# Fitting a nanobody to an acidic turn and its neighbouring helix

How does a protein grip a surface made of exposed backbone, carboxylates and a modest patch of hydrocarbon? Polar groups give up water reluctantly and need well-placed partners in exchange, while nonpolar side chains need a matching shape. This site, on a bacterial dinitrogenase iron-molybdenum cofactor biosynthesis domain-containing protein, posed both problems at once.

The target sequence: MKIAITAETSQGLDSQVAQHFGHAPYFILVDIEDGAVTATRDIANPFAEAHQPGEIPEFIRQQNAEVMLSGGMGGRAIEFFTQAGIKTATGATGTVRESLEKYLGGTLVAAAPCAESVAHGHG

The starting nanobody: QVQLVESGGGLVQAGGSLRLSCAASGRSISDYPVGWFRQAPGKEREFVAAISRKGRLTYYADSVKGRFTISRDNAKNTVYLQMNSLKPEDTAVYYCAATILLPSYSTASYYDYWGQGTQVTVSS

A model of the two together, with the target as the first chain:
């Protein structure tokens, strides 16, 4: 399977996971078969400084990723990935390798789109 | 946490065979790629063989290729190392190790869970 992970640096599996999907400077693409890494590719995020809604999720879809891991991800991105059949997980911390271990071990779960908080909007 | 226990070691004549077992408990071995490493007295620990979770990928050190076969029986929660055509230089303590993600099959620091080891001694 092919998994994309947001990253702060371009150091492959040793990169720190980026905590914000839309502003991640890099994505690390990792091919995994039966728990073994078979390939890695570091990609600069072409939209890190500025983007329109859907540009980053479409970029990830074009890489043939089956899963998108990040520290955090907005609800619109999650909805895009869900409609595209791409699984998502948030709450990733530490290195890309550590986050992949948690995802494959079942301690990171698929993210769900969240509704905007009513308490925040008293309006 | 997975716990690993090696067995099947012992004394064998050169040219003989042994089968090592790595039995898992606490968790299913089916969640883990598994590797075998060995360490002879006064030498660094070295990679022997590794197997992916479903066994679709296997890896061998050049020094054992063609003589050793790694396999797994996930229903029995066990990984095996069949060692044929044993040589005196195969004498070592053999360790099985497991990890959820295997970035490099020959790098011991990527394996999170280790057994206590089993002694293999090959006499001439």
């Amino acid at each position: 399977m092919k998994i994309a992970i947001t990253a702060e640096t371009s150091q492959g599996l040793d990169s720190q996971v980026a905590q914000h999907f839309g502003h991640a400077p890099y994505f690390i693409l990792v091919d995994i078969e039966d728990g073994a890494v078979t390939a890695t590719r570091d990609i600069a995020n072409p939209f890190a400084e500025a983007h329109q809604p859907g540009e980053i999720p479409e970029f990830i879809r074009q890489q043939n990723a089956e899963v998108m891991l990040s520290g955090g991800m907005g609800g619109r991105a999650i909805e895009f990935f869900t409609q595209a059949g791409i699984k998502t997980a948030t709450g990733a911390t530490g290195t890309v390798r550590e986050s992949l271990e948690k995802y494959l071990g079942g301690t990171l779960v698929a993210a769900a789109p969240c509704a905007e908080s009513v308490a925040h909007g008293h309006g | 946490q997975v716990q690993l226990v090696e067995s099947g070691g012992g004394l064998v004549q050169a040219g003989g065979s042994l089968r090592l077992s790595c039995a898992a408990s606490g968790r299913s071995i089916s969640d883990y790629p598994v590797g075998w490493f060995r360490q002879a007295p006064g030498k660094e620990r070295e990679f022997v063989a590794a197997i992916s979770r479903k066994g679709r990928l296997t890896y061998y050190a050049d020094s054992v290729k063609g003589r050793f076969t790694i396999s797994r029986d996930n229903a029995k929660n066990t990984v095996y190392l069949q060692m044929n055509s044993l040589k005196p230089e195969d004498t070592a303590v053999y360790y099985c190790a497991a990890t959820i993600l295997l970035p490099s099959y020959s790098t011991a620091s990527y394996y999170d869970y280790w057994g206590q080891g089993t002694q293999v001694t090959v006499s001439s």

Residues are numbered sequentially along each chain, with no antibody scheme. All structures and binding effects here came from a structure prediction model, and none was measured in a laboratory.

At the start, the nanobody's CDR2 loop sat against the target's acidic turn, around E33, D34 and G35. CDR3 ran along the adjoining strand, A36 and V37, and reached a helix bearing R97, E101 and L104. Each step mutated the best design so far, which we call the parent.

## CDR2 at the acidic turn

The first step combined R56K and L57K. The binder's R56 had formed salt bridges with target E33 and D34, and L57 had leaned on E33. Predicted binding was reduced, and the parent stayed. The model could not place the variant reliably, so extra positive charge beside these acids was not sufficient. Lysine may have missed the geometry of arginine's broad guanidinium group.

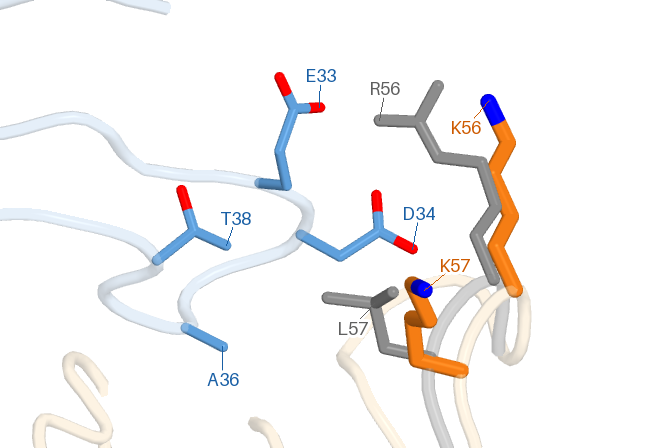
R56K and L57K near target E33 and D34, with old side chains in gray, new ones in orange and target residues in blue. Each close-up shows one of several predicted models, with close polar atoms joined by dashes; the text goes by what most predictions agree on, which may be fewer bonds.

Next came R53K with G55V. The binder's R53 had made a backbone-to-backbone hydrogen bond with target D34 and rested against G35, while G55 only grazed D34. The modelled interface deteriorated, leaving no dependable pose. Glycine allows backbone angles that valine resists, so the loop may have been strained, although the lysine could also have been responsible.

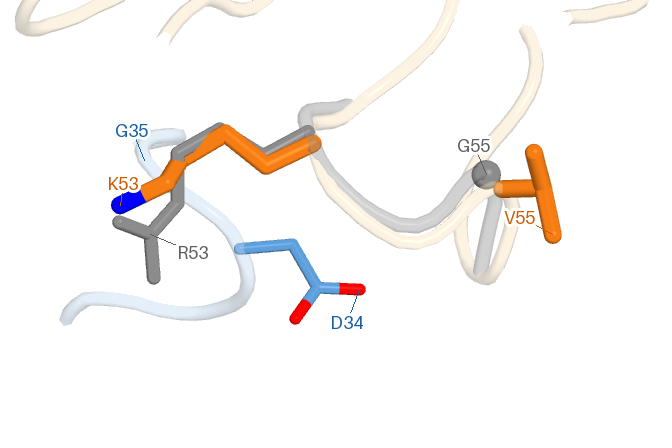
R53K and G55V beside target D34 and G35.

## CDR3 between strand and helix

L101Y and L102F put aromatic rings into CDR3. The binder's L101 had nestled among target I32, V37, L100, E101 and L104, and L102 had paired its backbone with G35 and V37 while touching A36. By the model, this variant was less likely to bind. Its placement was uncertain; perhaps rigid rings were too bulky where the backbones approached so closely.

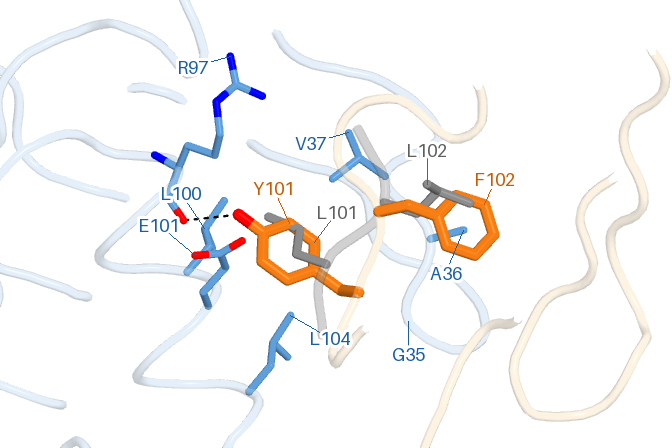
L101Y and L102F among target G35 to V37, R97, L100, E101 and L104.

The following step paired L102I, at that same backbone-pairing position, with D112S, which removed a binder carboxylate lying near target E101. Predicted binding fell, and no convincing pose emerged. Relieving like-charge repulsion should ordinarily help, so isoleucine's branch next to the backbone was a plausible cause, but the two effects could not be separated.

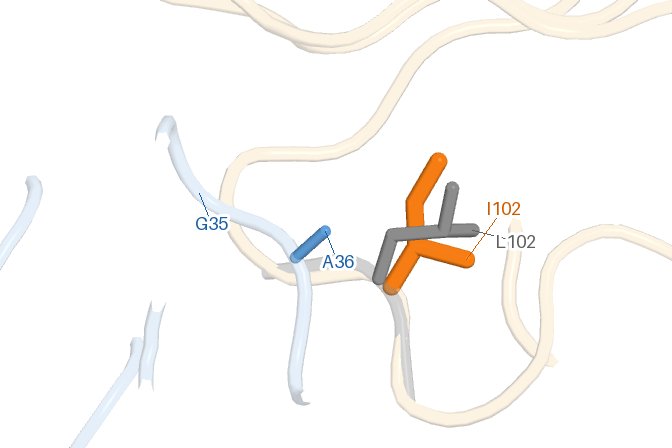
L102I next to target G35 and A36.

R56Y and L101T then replaced both the binder arginine that bridged to the acidic turn and the leucine in the hydrophobic patch. The modelled interface worsened, with no trustworthy arrangement to inspect. Tyrosine cannot form a salt bridge and threonine offers less nonpolar surface, so either end of the grip may have suffered.

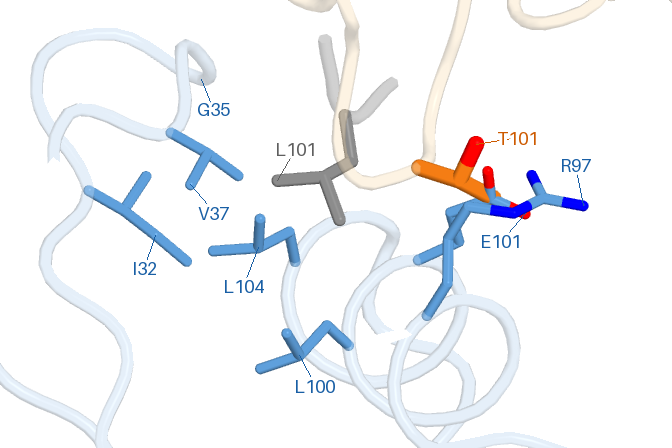
L101T, laid onto the earlier design's pose, among target I32, V37, L100 and L104.

With I100T and D112N, the binder exchanged an isoleucine that lay against target L104 and G105 and again neutralized the aspartate near E101. Predicted binding was reduced, and the model settled on no clear pose. Lost hydrophobic contact was one candidate explanation. Another was that D112 supported its own loop, since neither variant lacking it had improved on the parent.

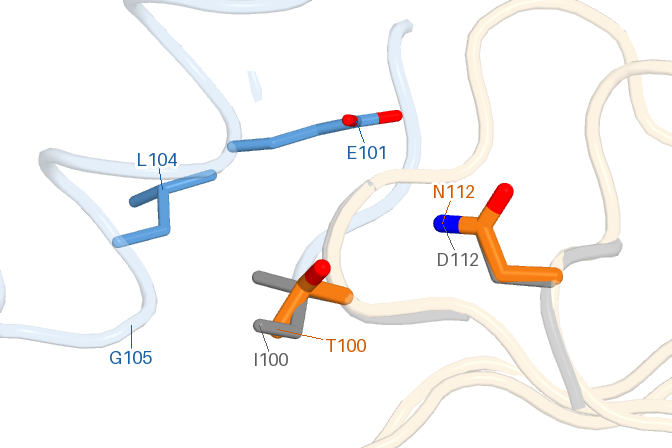
I100T and D112N facing target E101, L104 and G105.

## CDR1, CDR2 and the rim of the site

Still on the starting design, the next step made D31I and S52T. The binder's D31 had no persistent target contact, whereas S52 hydrogen-bonded to target D34 and sat against it. Predicted binding improved, and this became the parent. T52 kept both interactions, I31 found no lasting partner, and binder P103 lost contact with target R97. The contacts did not explain the gain, though threonine might have held the hydroxyl more steadily.

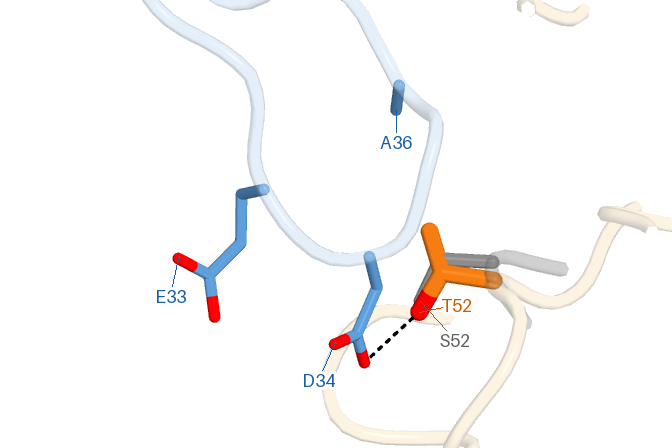
S52T beside target E33, D34 and A36.

R27L and L57E followed. In this parent, binder R27 donated a hydrogen bond to the backbone of target G105, and L57 still touched E33. The variant was much less likely to bind, by the model, and could not be positioned with confidence. Leucine's side chain cannot donate that bond, and the new glutamate would have faced an acidic neighbour; either could have been costly.

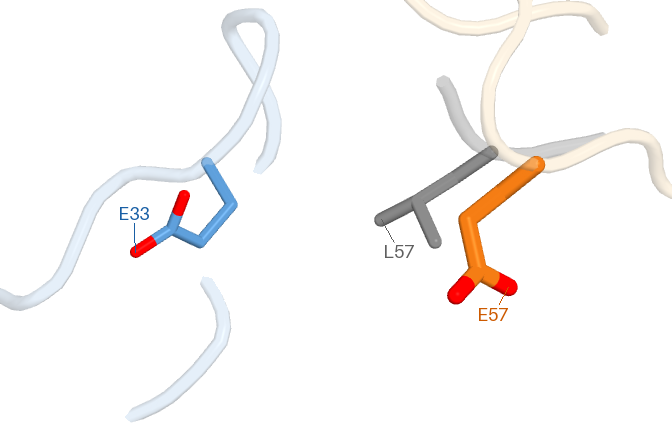
L57E near target E33.

R53H came alone, changing the binder residue that bonded to the backbone of target D34 and lay against D34 and G35. Predicted binding dropped sharply, and no reliable pose remained. Histidine has the same backbone atoms, so the side chain evidently mattered. A shorter, mostly neutral ring probably could not supply arginine's reach and charge.

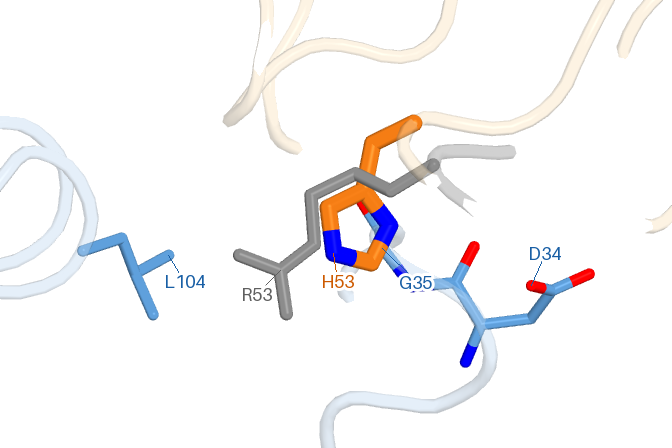
R53H with target D34, G35 and L104.

## The two ends of the interface

One step joined L57A in CDR2 to P103E in CDR3. The binder's L57 had contacted target E33, and P103 had rested on L13. The modelled interface improved, and both mutations were carried forward. E103 kept the L13 contact, lay against R97 and formed a salt bridge with it, while A57 merely brushed D34. Binder R56 lost its bridge to E33, and I100 its contact with G105. The new charge pair may have outweighed those losses.

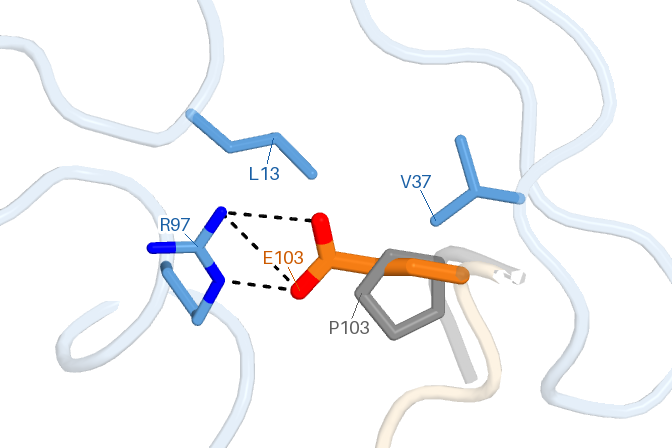
P103E among target L13, V37 and R97.

L101S and L102Y returned to the centre, where binder L101 now contacted target I32, V37 and L100, and L102 still paired with the G35 and V37 backbone. Predicted binding was greatly reduced, with no credible pose. Serine would have left the hydrophobic patch poorly covered, and tyrosine may have crowded the strand.

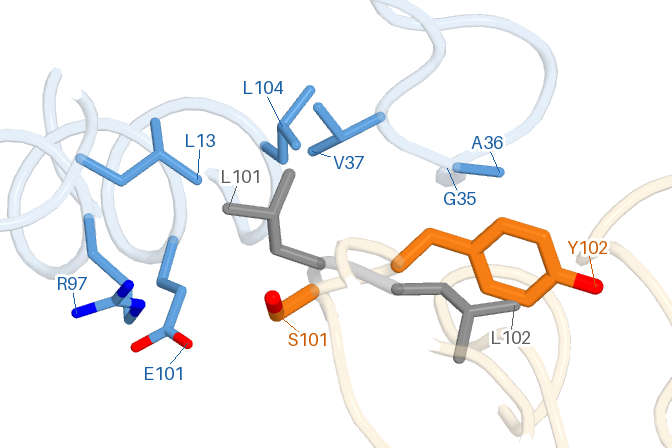
L101S and L102Y, laid onto the earlier design's pose, near target G35 to V37 and L104.

R53E reversed the charge of the binder arginine lying against target D34 and G35. The model judged binding less likely, though this time a pose survived. E53 kept the backbone pairing with D34 and hydrogen-bonded to the backbone of G35, but brought its negative charge close to D34. Repulsion probably contributed. Since histidine had also lost ground, the position seemed to favor arginine's combination of length and charge.

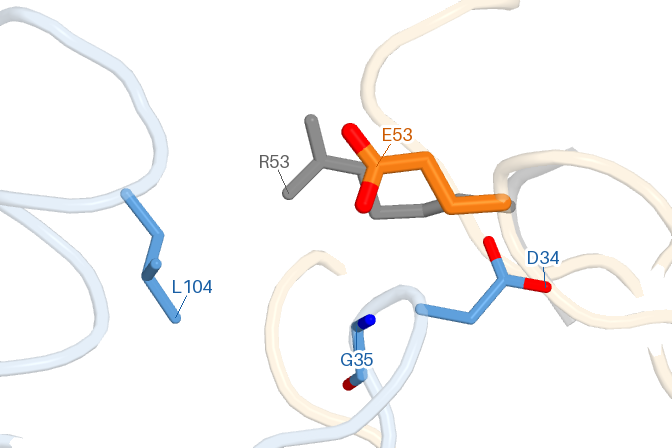
R53E with target D34, G35 and L104.

G55D and L102Q came together. The backbone of binder G55 now hydrogen-bonded to target D34, and L102 lay over A36 while pairing with its neighbours. The modelled interface deteriorated badly, and the pose became uncertain. Aspartate would have added a like charge near D34 and restricted the turn, while glutamine made a nonpolar contact polar. Neither could be blamed alone.

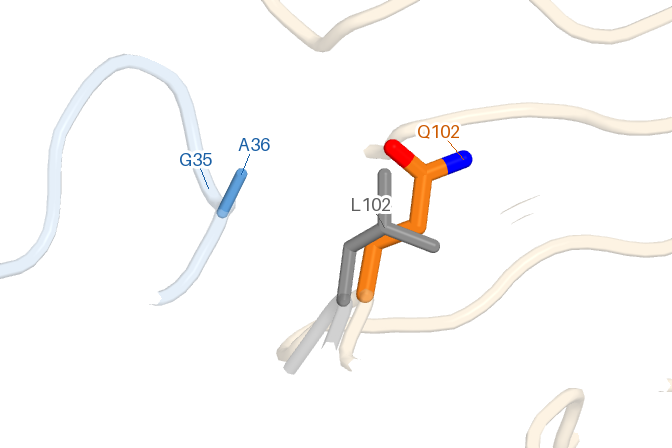
L102Q beside target G35 and A36.

E103P restored the original proline, replacing the binder glutamate that touched target L13 and bridged to R97. Predicted binding was reduced, so glutamate stayed. Proline retained only L13. Elsewhere, binder I100 regained G105 and L101 regained L104, while R53 lost G35. Because A57 remained in place, this step isolated a benefit from E103, most likely its interaction with R97.

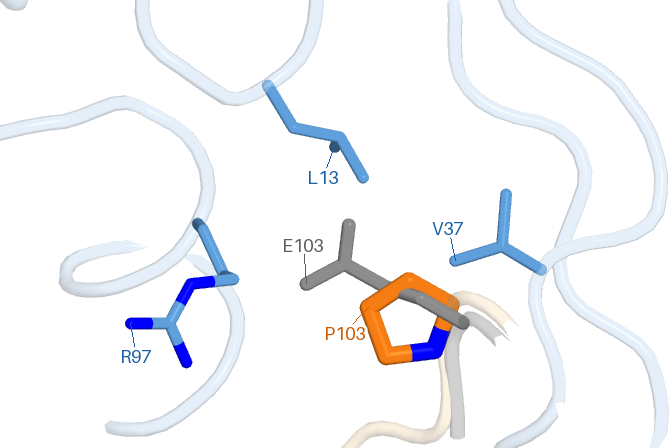
E103P among target L13, V37 and R97.

## The edges of CDR3 and CDR1

T99V swapped a hydroxyl for a methyl group at a binder position that scarcely reached target E101. By the model, the variant was more likely to bind, and it became the parent. V99 touched E101 just as faintly, so direct contacts offered no explanation. Valine may have suited the base of the loop better.

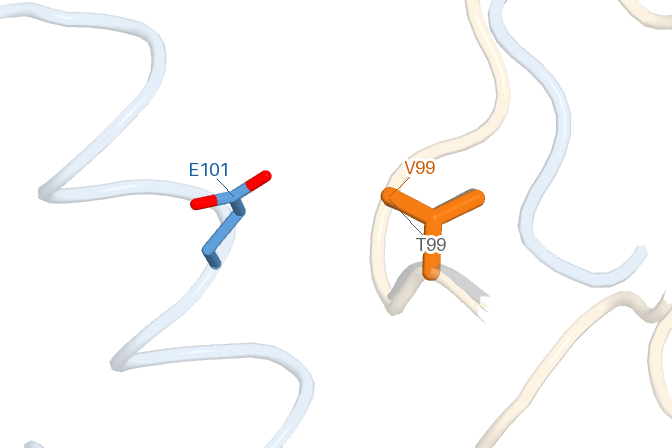
T99V near target E101.

I31D put back the starting aspartate, where the binder's isoleucine now skimmed target G105. Predicted binding declined, and I31 was retained. D31 had no consistent target contact. This comparison supported isoleucine independently of S52T, perhaps because a carboxylate was unwelcome near a largely acidic site, although such faint contact left the reason open.

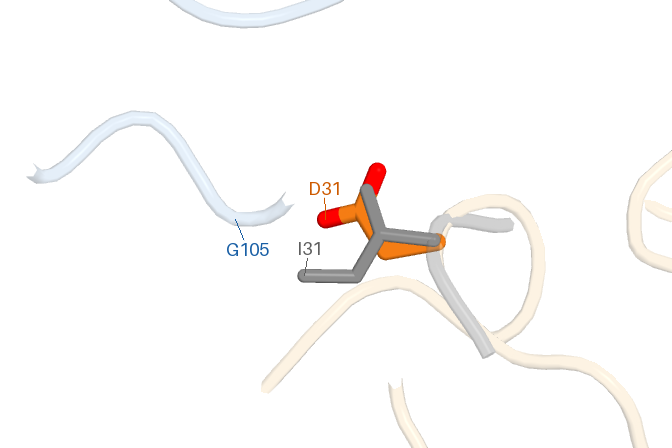
I31D near target G105.

P33S replaced the binder proline that rested on target G35. The modelled interface improved, and serine was kept. S33 only just reached D34, but binder L101 gained contact with target R97. Removing the proline ring may have let the loops settle differently, an indirect effect that the contacts could only suggest.

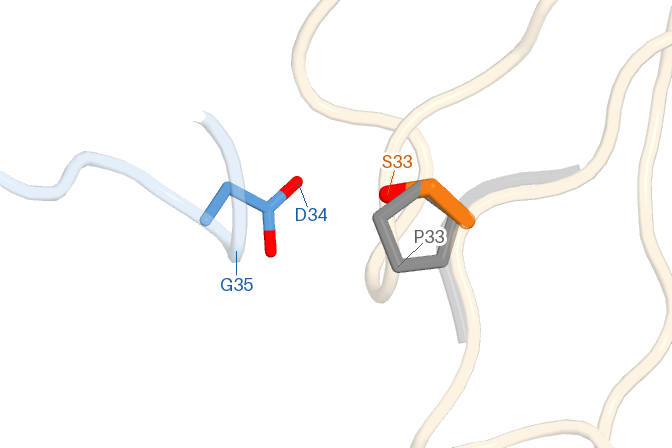
P33S beside target D34 and G35.

## The whole interface

That design was the best overall, carrying D31I, P33S, S52T, L57A, T99V and P103E. Its predicted binding was greatly improved over the start, and the model was confident in its interface.

The final nanobody: QVQLVESGGGLVQAGGSLRLSCAASGRSISIYSVGWFRQAPGKEREFVAAITRKGRATYYADSVKGRFTISRDNAKNTVYLQMNSLKPEDTAVYYCAAVILLESYSTASYYDYWGQGTQVTVSS

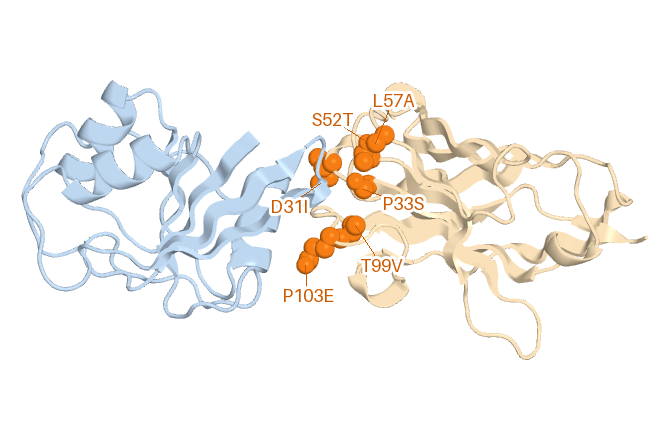
The final complex, with the target in pale blue, the binder in pale orange and side chains that differ from the start as orange spheres.

What did this target want? At the acidic turn, the predictions favored a CDR2 that surrounded target D34 with hydrogen bonds, from the hydroxyl of T52 and the backbone of residues 53 to 56. They favored arginine at binder position 53 over histidine or glutamate. At the other end, they favored glutamate at 103, facing target R97.

In between, the preferred designs kept aliphatic side chains: binder I100 against target L104, L101 in the patch around I32, V37 and L100, and L102 over A36 with its backbone paired to G35 and V37. They also kept R27, which bonded to the backbone of target G105, along with G55, R56 and D112. These residues were only ever changed in pairs, so their individual importance remained uncertain.

At the margins, the predictions favored I31, S33 and V99, despite their scant contact with the target. They weighed against new acids around the acidic turn, and against variants that put aromatic or polar side chains in place of the central leucines.